The target was large ribosomal subunit protein eL38, from Dikarya.

Target sequence: MAREITDIKQFLELTRRADVKTATVKINKKLNKAGKPFRQTKFKVRGSSSLYTLVINDAGKAKKLIQSLPPTLKVNRL

Starting antibody Fv, numbered sequentially along each chain: VH: QVQLVQSGAEVKKPGASVKVSCKAFGYTFTKHLMHWVRQAPGQGLEWVGWIYPPNGRTRYAQKFQGRVTMTRDTSISTAYMELSRLRSDDTAVYYCARLPFLGTQIDDSWGQGTMVTVSS VL: DIQMTQSPSSVSASVGDRVTIACQASQYVSSFLNWYQQRPGKAPQLLIYKASNLYSGVPSRFSGSGSGTDFTLTINSLQPEDFATYYCQQDFYWPFTFGGGTKLEIK

A model of the two together, with the target as the first chain:
Amino acid sequence: MAREITDIKQFLELTRRADVKTATVKINKKLNKAGKPFRQTKFKVRGSSSLYTLVINDAGKAKKLIQSLPPTLKVNRL
Amino acid sequence: QVQLVQSGAEVKKPGASVKVSCKAFGYTFTKHLMHWVRQAPGQGLEWVGWIYPPNGRTRYAQKFQGRVTMTRDTSISTAYMELSRLRSDDTAVYYCARLPFLGTQIDDSWGQGTMVTVSS
Amino acid sequence: DIQMTQSPSSVSASVGDRVTIACQASQYVSSFLNWYQQRPGKAPQLLIYKASNLYSGVPSRFSGSGSGTDFTLTINSLQPEDFATYYCQQDFYWPFTFGGGTKLEIK
Repeated sequence: MAREITDIKQFLELTRRADVKTATVKINKKLNKAGKPFRQTKFKVRGSSSLYTLVINDAGKAKKLIQSLPPTLKVNRL
Repeated sequence: QVQLVQSGAEVKKPGASVKVSCKAFGYTFTKHLMHWVRQAPGQGLEWVGWIYPPNGRTRYAQKFQGRVTMTRDTSISTAYMELSRLRSDDTAVYYCARLPFLGTQIDDSWGQGTMVTVSS
Repeated sequence: DIQMTQSPSSVSASVGDRVTIACQASQYVSSFLNWYQQRPGKAPQLLIYKASNLYSGVPSRFSGSGSGTDFTLTINSLQPEDFATYYCQQDFYWPFTFGGGTKLEIK
């Protein structure tokens, strides 16, 4: 089951769960409505029964979130 | 029981480097982060960084970035912290510690501390 | 970095008193807030983890509460061995950061 999370704080709490072992981070280059490029970062963690996805459009916030992930969490970058 | 045994006190001149060791007993060294925390005389606690022993990954507090290097030798269950270009304000007791990890299995273990004195 | 502000910086109290120590984080830390006791000349020891959970072997007169940014440590019926310095510490974001400490002194 896939679930979208919009709250960074809720997502960080999910990364601390005992059943969460891996995270996937994918960075995509996108264009905004004015045609200007920006970096969209998708974070995915899988729990025992669900896949949780957080989408961050701010590169600085995405970088800070990557730095906040538990060091014991296996992070796959796509 | 869990025990962290640190190397002895060091006296250094400004500009030198110091390397403190921390030998772990009573647990699986490669399953836990090792943190370093320092405390200047009469002052509070300051987190220096951590090392993750299985792969050697590290994270340092920004004020130490570029001056601190944390390493480990998993064959002897020993962590090391090296601080270079020492200044008088680096005078402190340096602790290695296992700290709580984010609400999971909780352990609290501290080494006895290593006094590092930096003076002319 | 998340700044941790403790208040008061020191407190004088008598054996049997109830003491409350406050800790405020500059940013949200959920419940990922720990409390330590440091007796003179000794390494710190964990009292409370994840805001309100009593660490193994810690007397029940210690309790913690709070979430988000505002946290408290309460010591009920103060004992002679409780005269020490207390630190809060967040472990939600790197770098981990400690409060400045609260020195608890005998009155």

Every structure and every change in binding here was a computed prediction, not a measurement.

## VL p.Ser30Tyr

In CDR-L1, VL Ser30 lay against target Glu13 and hydrogen-bonded to it. Introducing p.Ser30Tyr lowered predicted affinity, so the starting design remained the running best. The variant could not be placed reliably on the target, but tyrosine may have been too bulky to stand in for serine's short-range hydrogen bond.

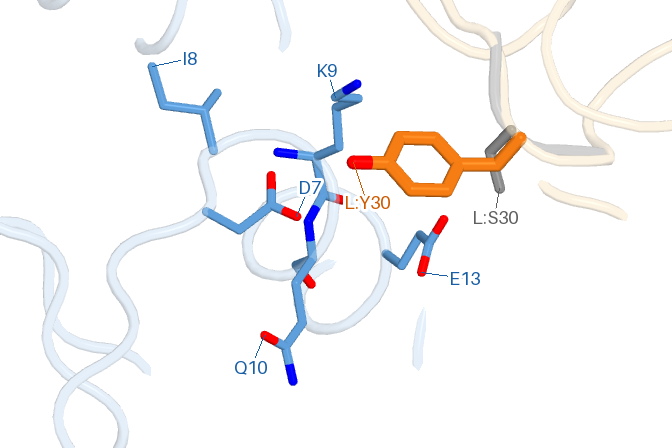
VL p.Ser30Tyr overlaid on the earlier pose, with the old side chain gray, the new one orange, and target residues including Lys9 and Glu13 blue. These views use one predicted model apiece and draw its polar contacts as dashes; some don't hold up in repeat predictions, and the text doesn't count them.

## VL p.Phe32Lys and p.Trp94Thr

VL Phe32 rested on target Arg16, while VL Trp94 touched target Ser68 and Pro71 and hydrogen-bonded to the backbone of target Gln67. Together, p.Phe32Lys and p.Trp94Thr reduced predicted binding. No trustworthy pose emerged. Losing aromatic surface or putting a positive charge beside an arginine could have hurt, though neither replacement was tested alone.

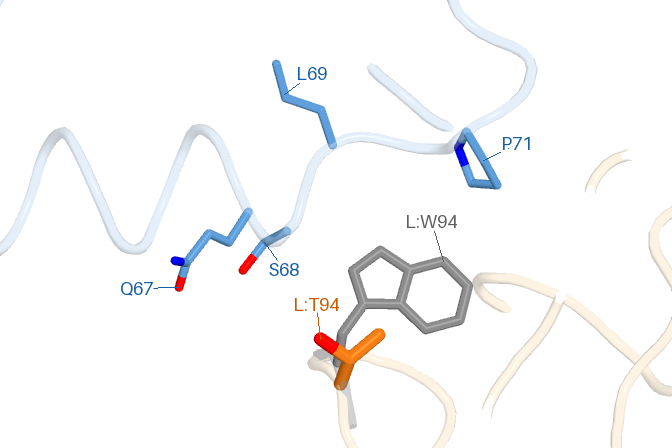
VL p.Trp94Thr overlaid on the earlier pose, near target Gln67, Ser68, Leu69 and Pro71.

## VH p.Gly103Glu

VH Gly103, in CDR-H3, had no consistent contact with the target. After p.Gly103Glu, modelled binding improved, and this variant became the running best.

The glutamate lay along target Arg17 and hydrogen-bonded to the backbone of target Ala18, probably anchoring the binder to a loop that glycine could not grip. Target Arg16 also changed partners, gaining a salt bridge with VL Asp91 and a hydrogen bond to the VH Phe101 backbone while losing one to the VL Phe92 backbone.

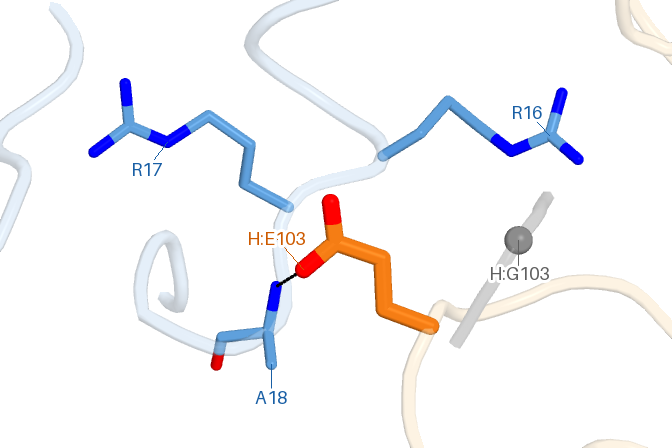
VH p.Gly103Glu beside target Arg16, Arg17 and Ala18, with the old binder overlaid on the new pose.

## VH p.Leu33Phe and VL p.Tyr93Trp

VH Leu33 only grazed target Pro71, while VL Tyr93 touched target Leu12 and Ser68, hydrogen-bonding to the latter. With VH p.Leu33Phe and VL p.Tyr93Trp, the binder was predicted to be far looser than the running best. Its placement was uncertain, so crowding by either larger side chain was only a guess.

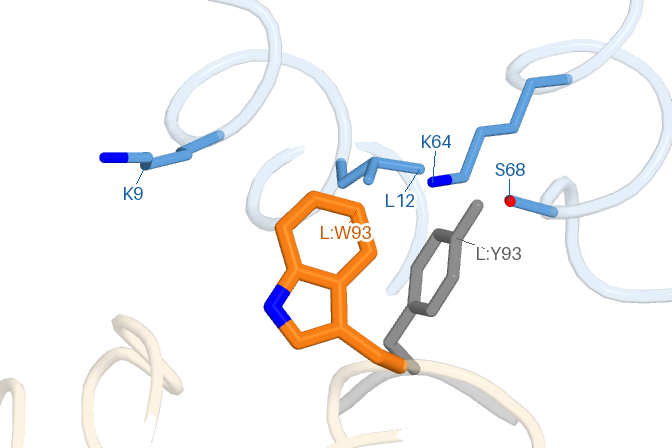
VL p.Tyr93Trp near target Lys9, Leu12, Lys64 and Ser68.

## VH p.Thr104Gly and VL p.Asp91Ala

VH Thr104 touched target Ala18, and VL Asp91 held target Arg16 through a salt bridge and a backbone hydrogen bond. The computed effect of VH p.Thr104Gly with VL p.Asp91Ala was positive, and both were carried forward.

VH Gly104 made no lasting contact, and VL Ala91 kept only the backbone bond. However, target Arg16 gained hydrogen bonds to the backbones of VH Glu103 and VL Phe92, losing the one to VH Phe101, and VH Leu102 settled against target Pro70. The smaller residues may have let the loops seat better, though neither could be credited separately.

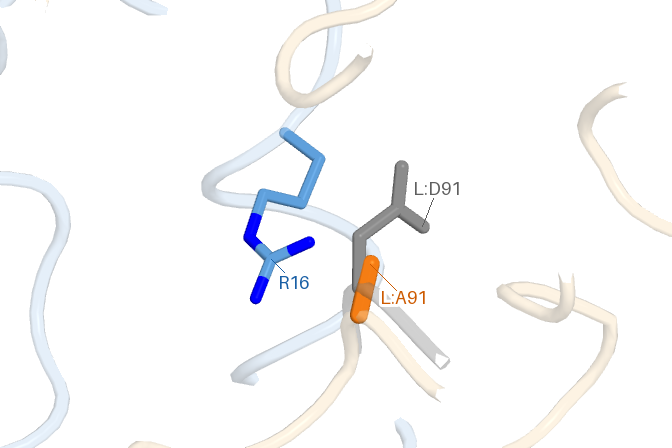
VL p.Asp91Ala beside target Arg16.

## VH p.Glu103Met

VH Glu103 touched target Arg17, bonded backbone to backbone with target Arg16, and hydrogen-bonded to the target Ala18 backbone. Introducing p.Glu103Met lowered predicted affinity.

Methionine kept the backbone bond and lay against both arginines, but the bond to target Ala18 vanished, suggesting that the carboxylate mattered. Elsewhere, VH Leu102 lost touch with target Pro70 and Thr72, and VL Tyr28 lost its hydrogen bond to target Glu13.

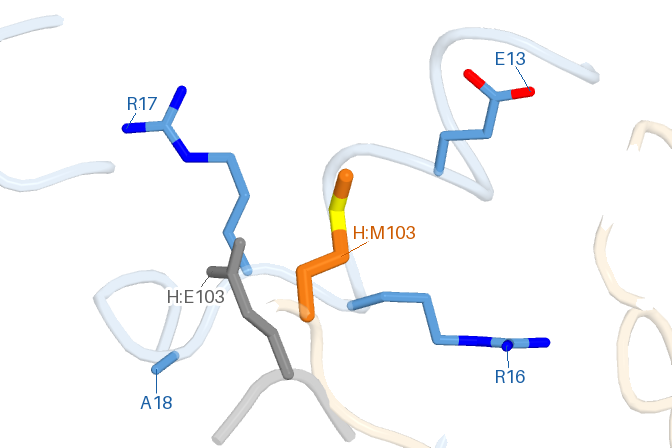
VH p.Glu103Met near target Glu13, Arg16, Arg17 and Ala18.

## VH p.Leu33Ala

In the running best, VH Leu33 of CDR-H1 sat against target Pro71. The p.Leu33Ala replacement reduced modelled binding. Alanine scarcely reached the proline, so it was probably too short to cover that nonpolar ring.

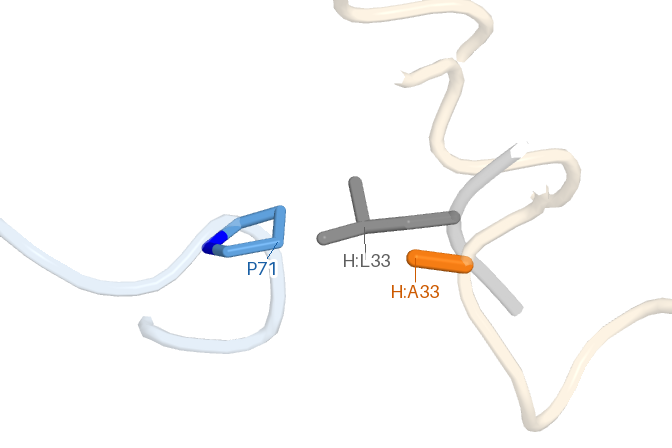
VH p.Leu33Ala beside target Pro71.

## VH p.Leu102Thr

VH Leu102 contacted target Arg16, Pro70 and Thr72. After p.Leu102Thr, predicted binding remained comparable, and the running best kept leucine. Threonine still met target Arg16 and Pro70, which apparently sufficed even though VH Arg57 also slipped off target Pro71.

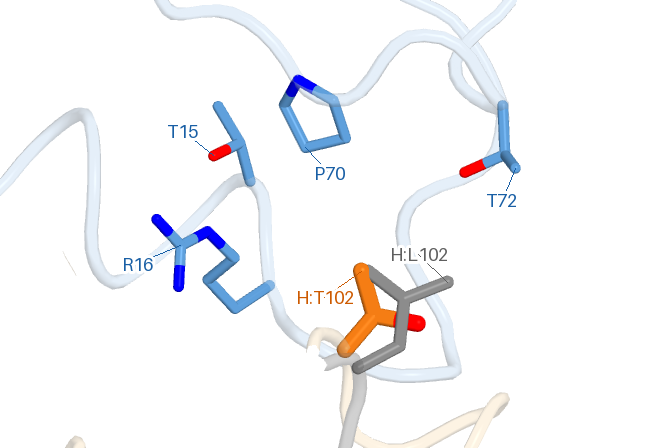
VH p.Leu102Thr near target Thr15, Arg16, Pro70 and Thr72.

## VH p.Phe101Asp

VH Phe101 spanned target Arg16, Pro70 and Pro71. The p.Phe101Asp variant was predicted to bind far more loosely than the running best.

Aspartate merely brushed target Arg16, forming no salt bridge and leaving both prolines. Despite new contacts elsewhere, VH Leu102 lost target Pro70 and VH Glu103 lost its bond to target Ala18. Proline rings pair well with aromatic faces, so a small charged group was likely a poor substitute.

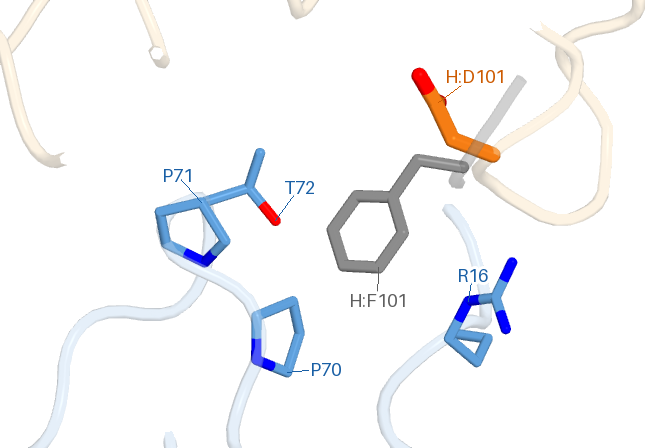
VH p.Phe101Asp near target Arg16, Pro70, Pro71 and Thr72.

## VL p.Phe92Asp

In CDR-L3, VL Phe92 covered Lys9, Leu12 and Glu13 on a target helix, and its backbone hydrogen-bonded to target Arg16. The predicted effect of p.Phe92Asp on binding was strongly negative.

Aspartate formed a salt bridge with target Lys9 but gave up the ring's packing and the backbone bond. The whole pose shifted, rearranging VH contacts around target Pro71. One charge pair apparently could not replace broad nonpolar coverage of the helix.

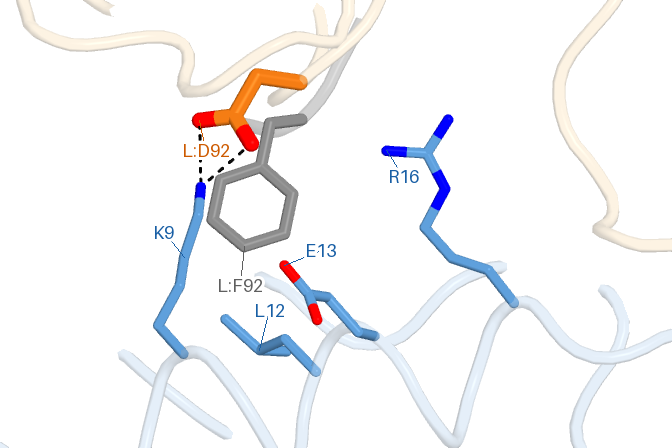
VL p.Phe92Asp near target Lys9, Leu12, Glu13 and Arg16.

## VH p.Phe101Trp

The ring of VH Phe101 lay across target Arg16, Pro70 and Pro71. Introducing p.Phe101Trp kept predicted affinity about level, and phenylalanine stayed. Tryptophan preserved those contacts and added a hydrogen bond from its backbone to target Arg16. Set beside the aspartate result, this suggested that an aromatic face mattered more than its exact size.

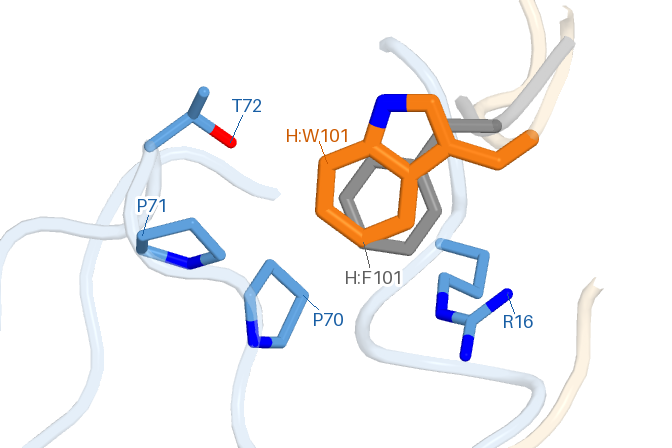
VH p.Phe101Trp near target Arg16, Pro70, Pro71 and Thr72.

## VH p.Glu103Gly

VH Glu103 engaged target Arg16, Arg17 and Ala18, and p.Glu103Gly restored the starting residue. This sharply reduced predicted binding relative to the running best.

Glycine only skimmed target Arg16 and Ala18, and other losses included the VL Ala91 backbone bond to target Arg16. The penalty exceeded methionine's, perhaps because glycine surrendered packing as well as hydrogen bonding and, next to VH Gly104, left the loop too flexible.

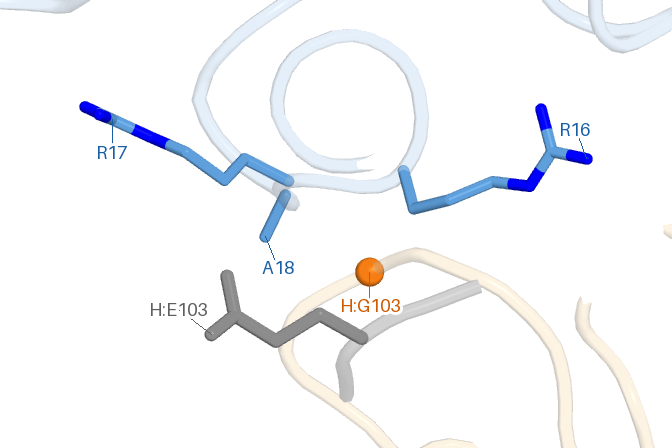
VH p.Glu103Gly beside target Arg16, Arg17 and Ala18.

## VL p.Tyr93Leu

VL Tyr93 rested on target Leu12 in the running best. After p.Tyr93Leu, computed binding improved, and the replacement was carried forward. Leucine made only glancing contact with target Leu12, Arg16 and Ser68, and VL Phe92 lost contact with target Glu13. The contacts did not explain the gain.

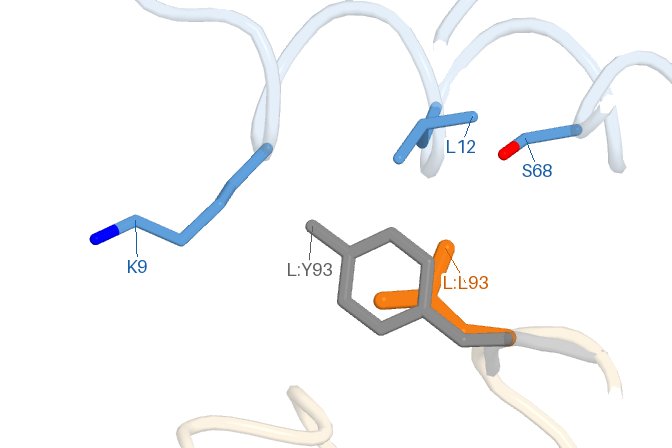
VL p.Tyr93Leu near target Lys9, Leu12 and Ser68.

## VL p.Phe92Trp

VL Phe92 now touched target Lys9 and Leu12, with its backbone bonded to target Arg16. The p.Phe92Trp variant was predicted to be on par with the running best and was not adopted.

Tryptophan kept those interactions and reached target Glu13, while VL Phe32 lost that same residue and VH Glu103 stopped packing against target Ala18. The gains and losses may have cancelled.

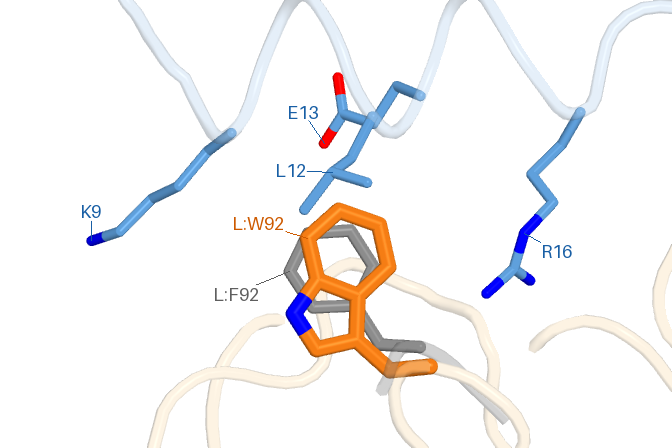
VL p.Phe92Trp near target Lys9, Leu12, Glu13 and Arg16.

## VL p.Phe32Leu and p.Leu93Phe

VL Phe32 lay against target Glu13 and Arg16, while VL Leu93 lightly touched target Leu12, Arg16 and Ser68. The modelled effect of p.Phe32Leu with p.Leu93Phe was strongly negative, leaving the running best unchanged.

VL Phe93 met target Leu12, but VL Leu32 hardly reached target Arg16. Losing the ring beside that arginine may have been costly, although restoring a ring at VL position 93 could also have contributed.

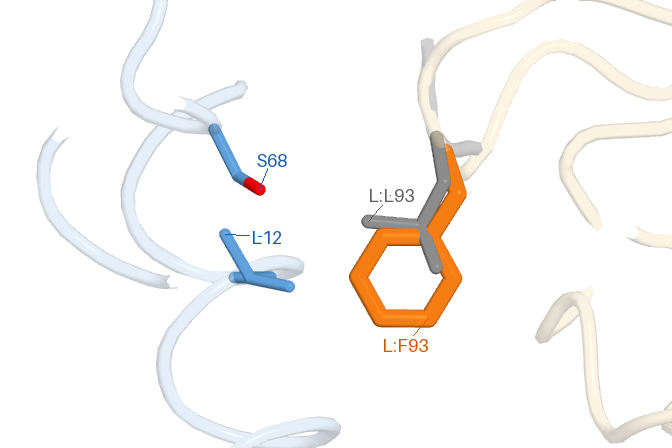
VL p.Leu93Phe near target Leu12 and Ser68.

## The overall best and what the predictions favored

The overall best carried VH p.Gly103Glu, VH p.Thr104Gly, VL p.Asp91Ala and VL p.Tyr93Leu. It was predicted to bind far better than the starting design, with moderate confidence in its modelled interface.

Its sequence: VH: QVQLVQSGAEVKKPGASVKVSCKAFGYTFTKHLMHWVRQAPGQGLEWVGWIYPPNGRTRYAQKFQGRVTMTRDTSISTAYMELSRLRSDDTAVYYCARLPFLEGQIDDSWGQGTMVTVSS VL: DIQMTQSPSSVSASVGDRVTIACQASQYVSSFLNWYQQRPGKAPQLLIYKASNLYSGVPSRFSGSGSGTDFTLTINSLQPEDFATYYCQQAFLWPFTFGGGTKLEIK

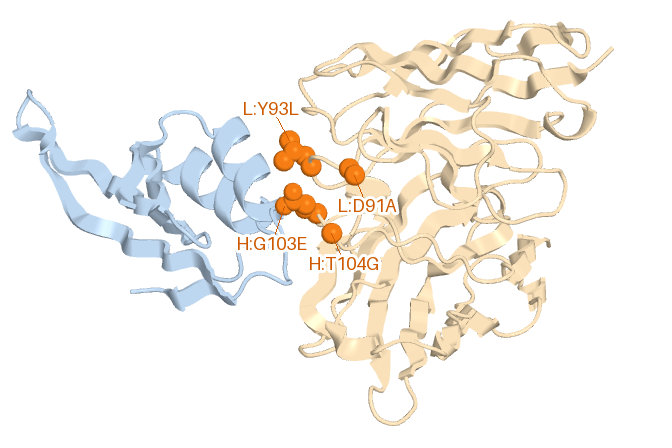
The final complex, with the target pale blue, the binder pale orange, and side chains that differ from the start as orange spheres.

The predictions favored a binder that covered both the target helix from Lys9 to Arg16 and the target loop around Pro70 and Pro71. Aromatic rings suited VL position 92 on the helix and VH position 101 on the prolines: phenylalanine and tryptophan served about equally, whereas aspartate was heavily penalized. Against target Pro71, VH position 33 did better with leucine than alanine, while nearby VH position 102 accepted leucine or threonine.

At VH position 103, glutamate, which reached the target Ala18 backbone, beat methionine and especially glycine. Target Arg16 was well served by packing and backbone hydrogen bonds, without a salt bridge, when VH Gly104 and VL Ala91 were present together. Leucine was preferred to tyrosine at VL position 93, and keeping VL Phe32 looked prudent, although it was only changed in paired replacements. Overall, the predictions argued against putting a bulky ring at VL Ser30 and, above all, against trading aromatic packing for a charge simply because an opposite charge lay nearby.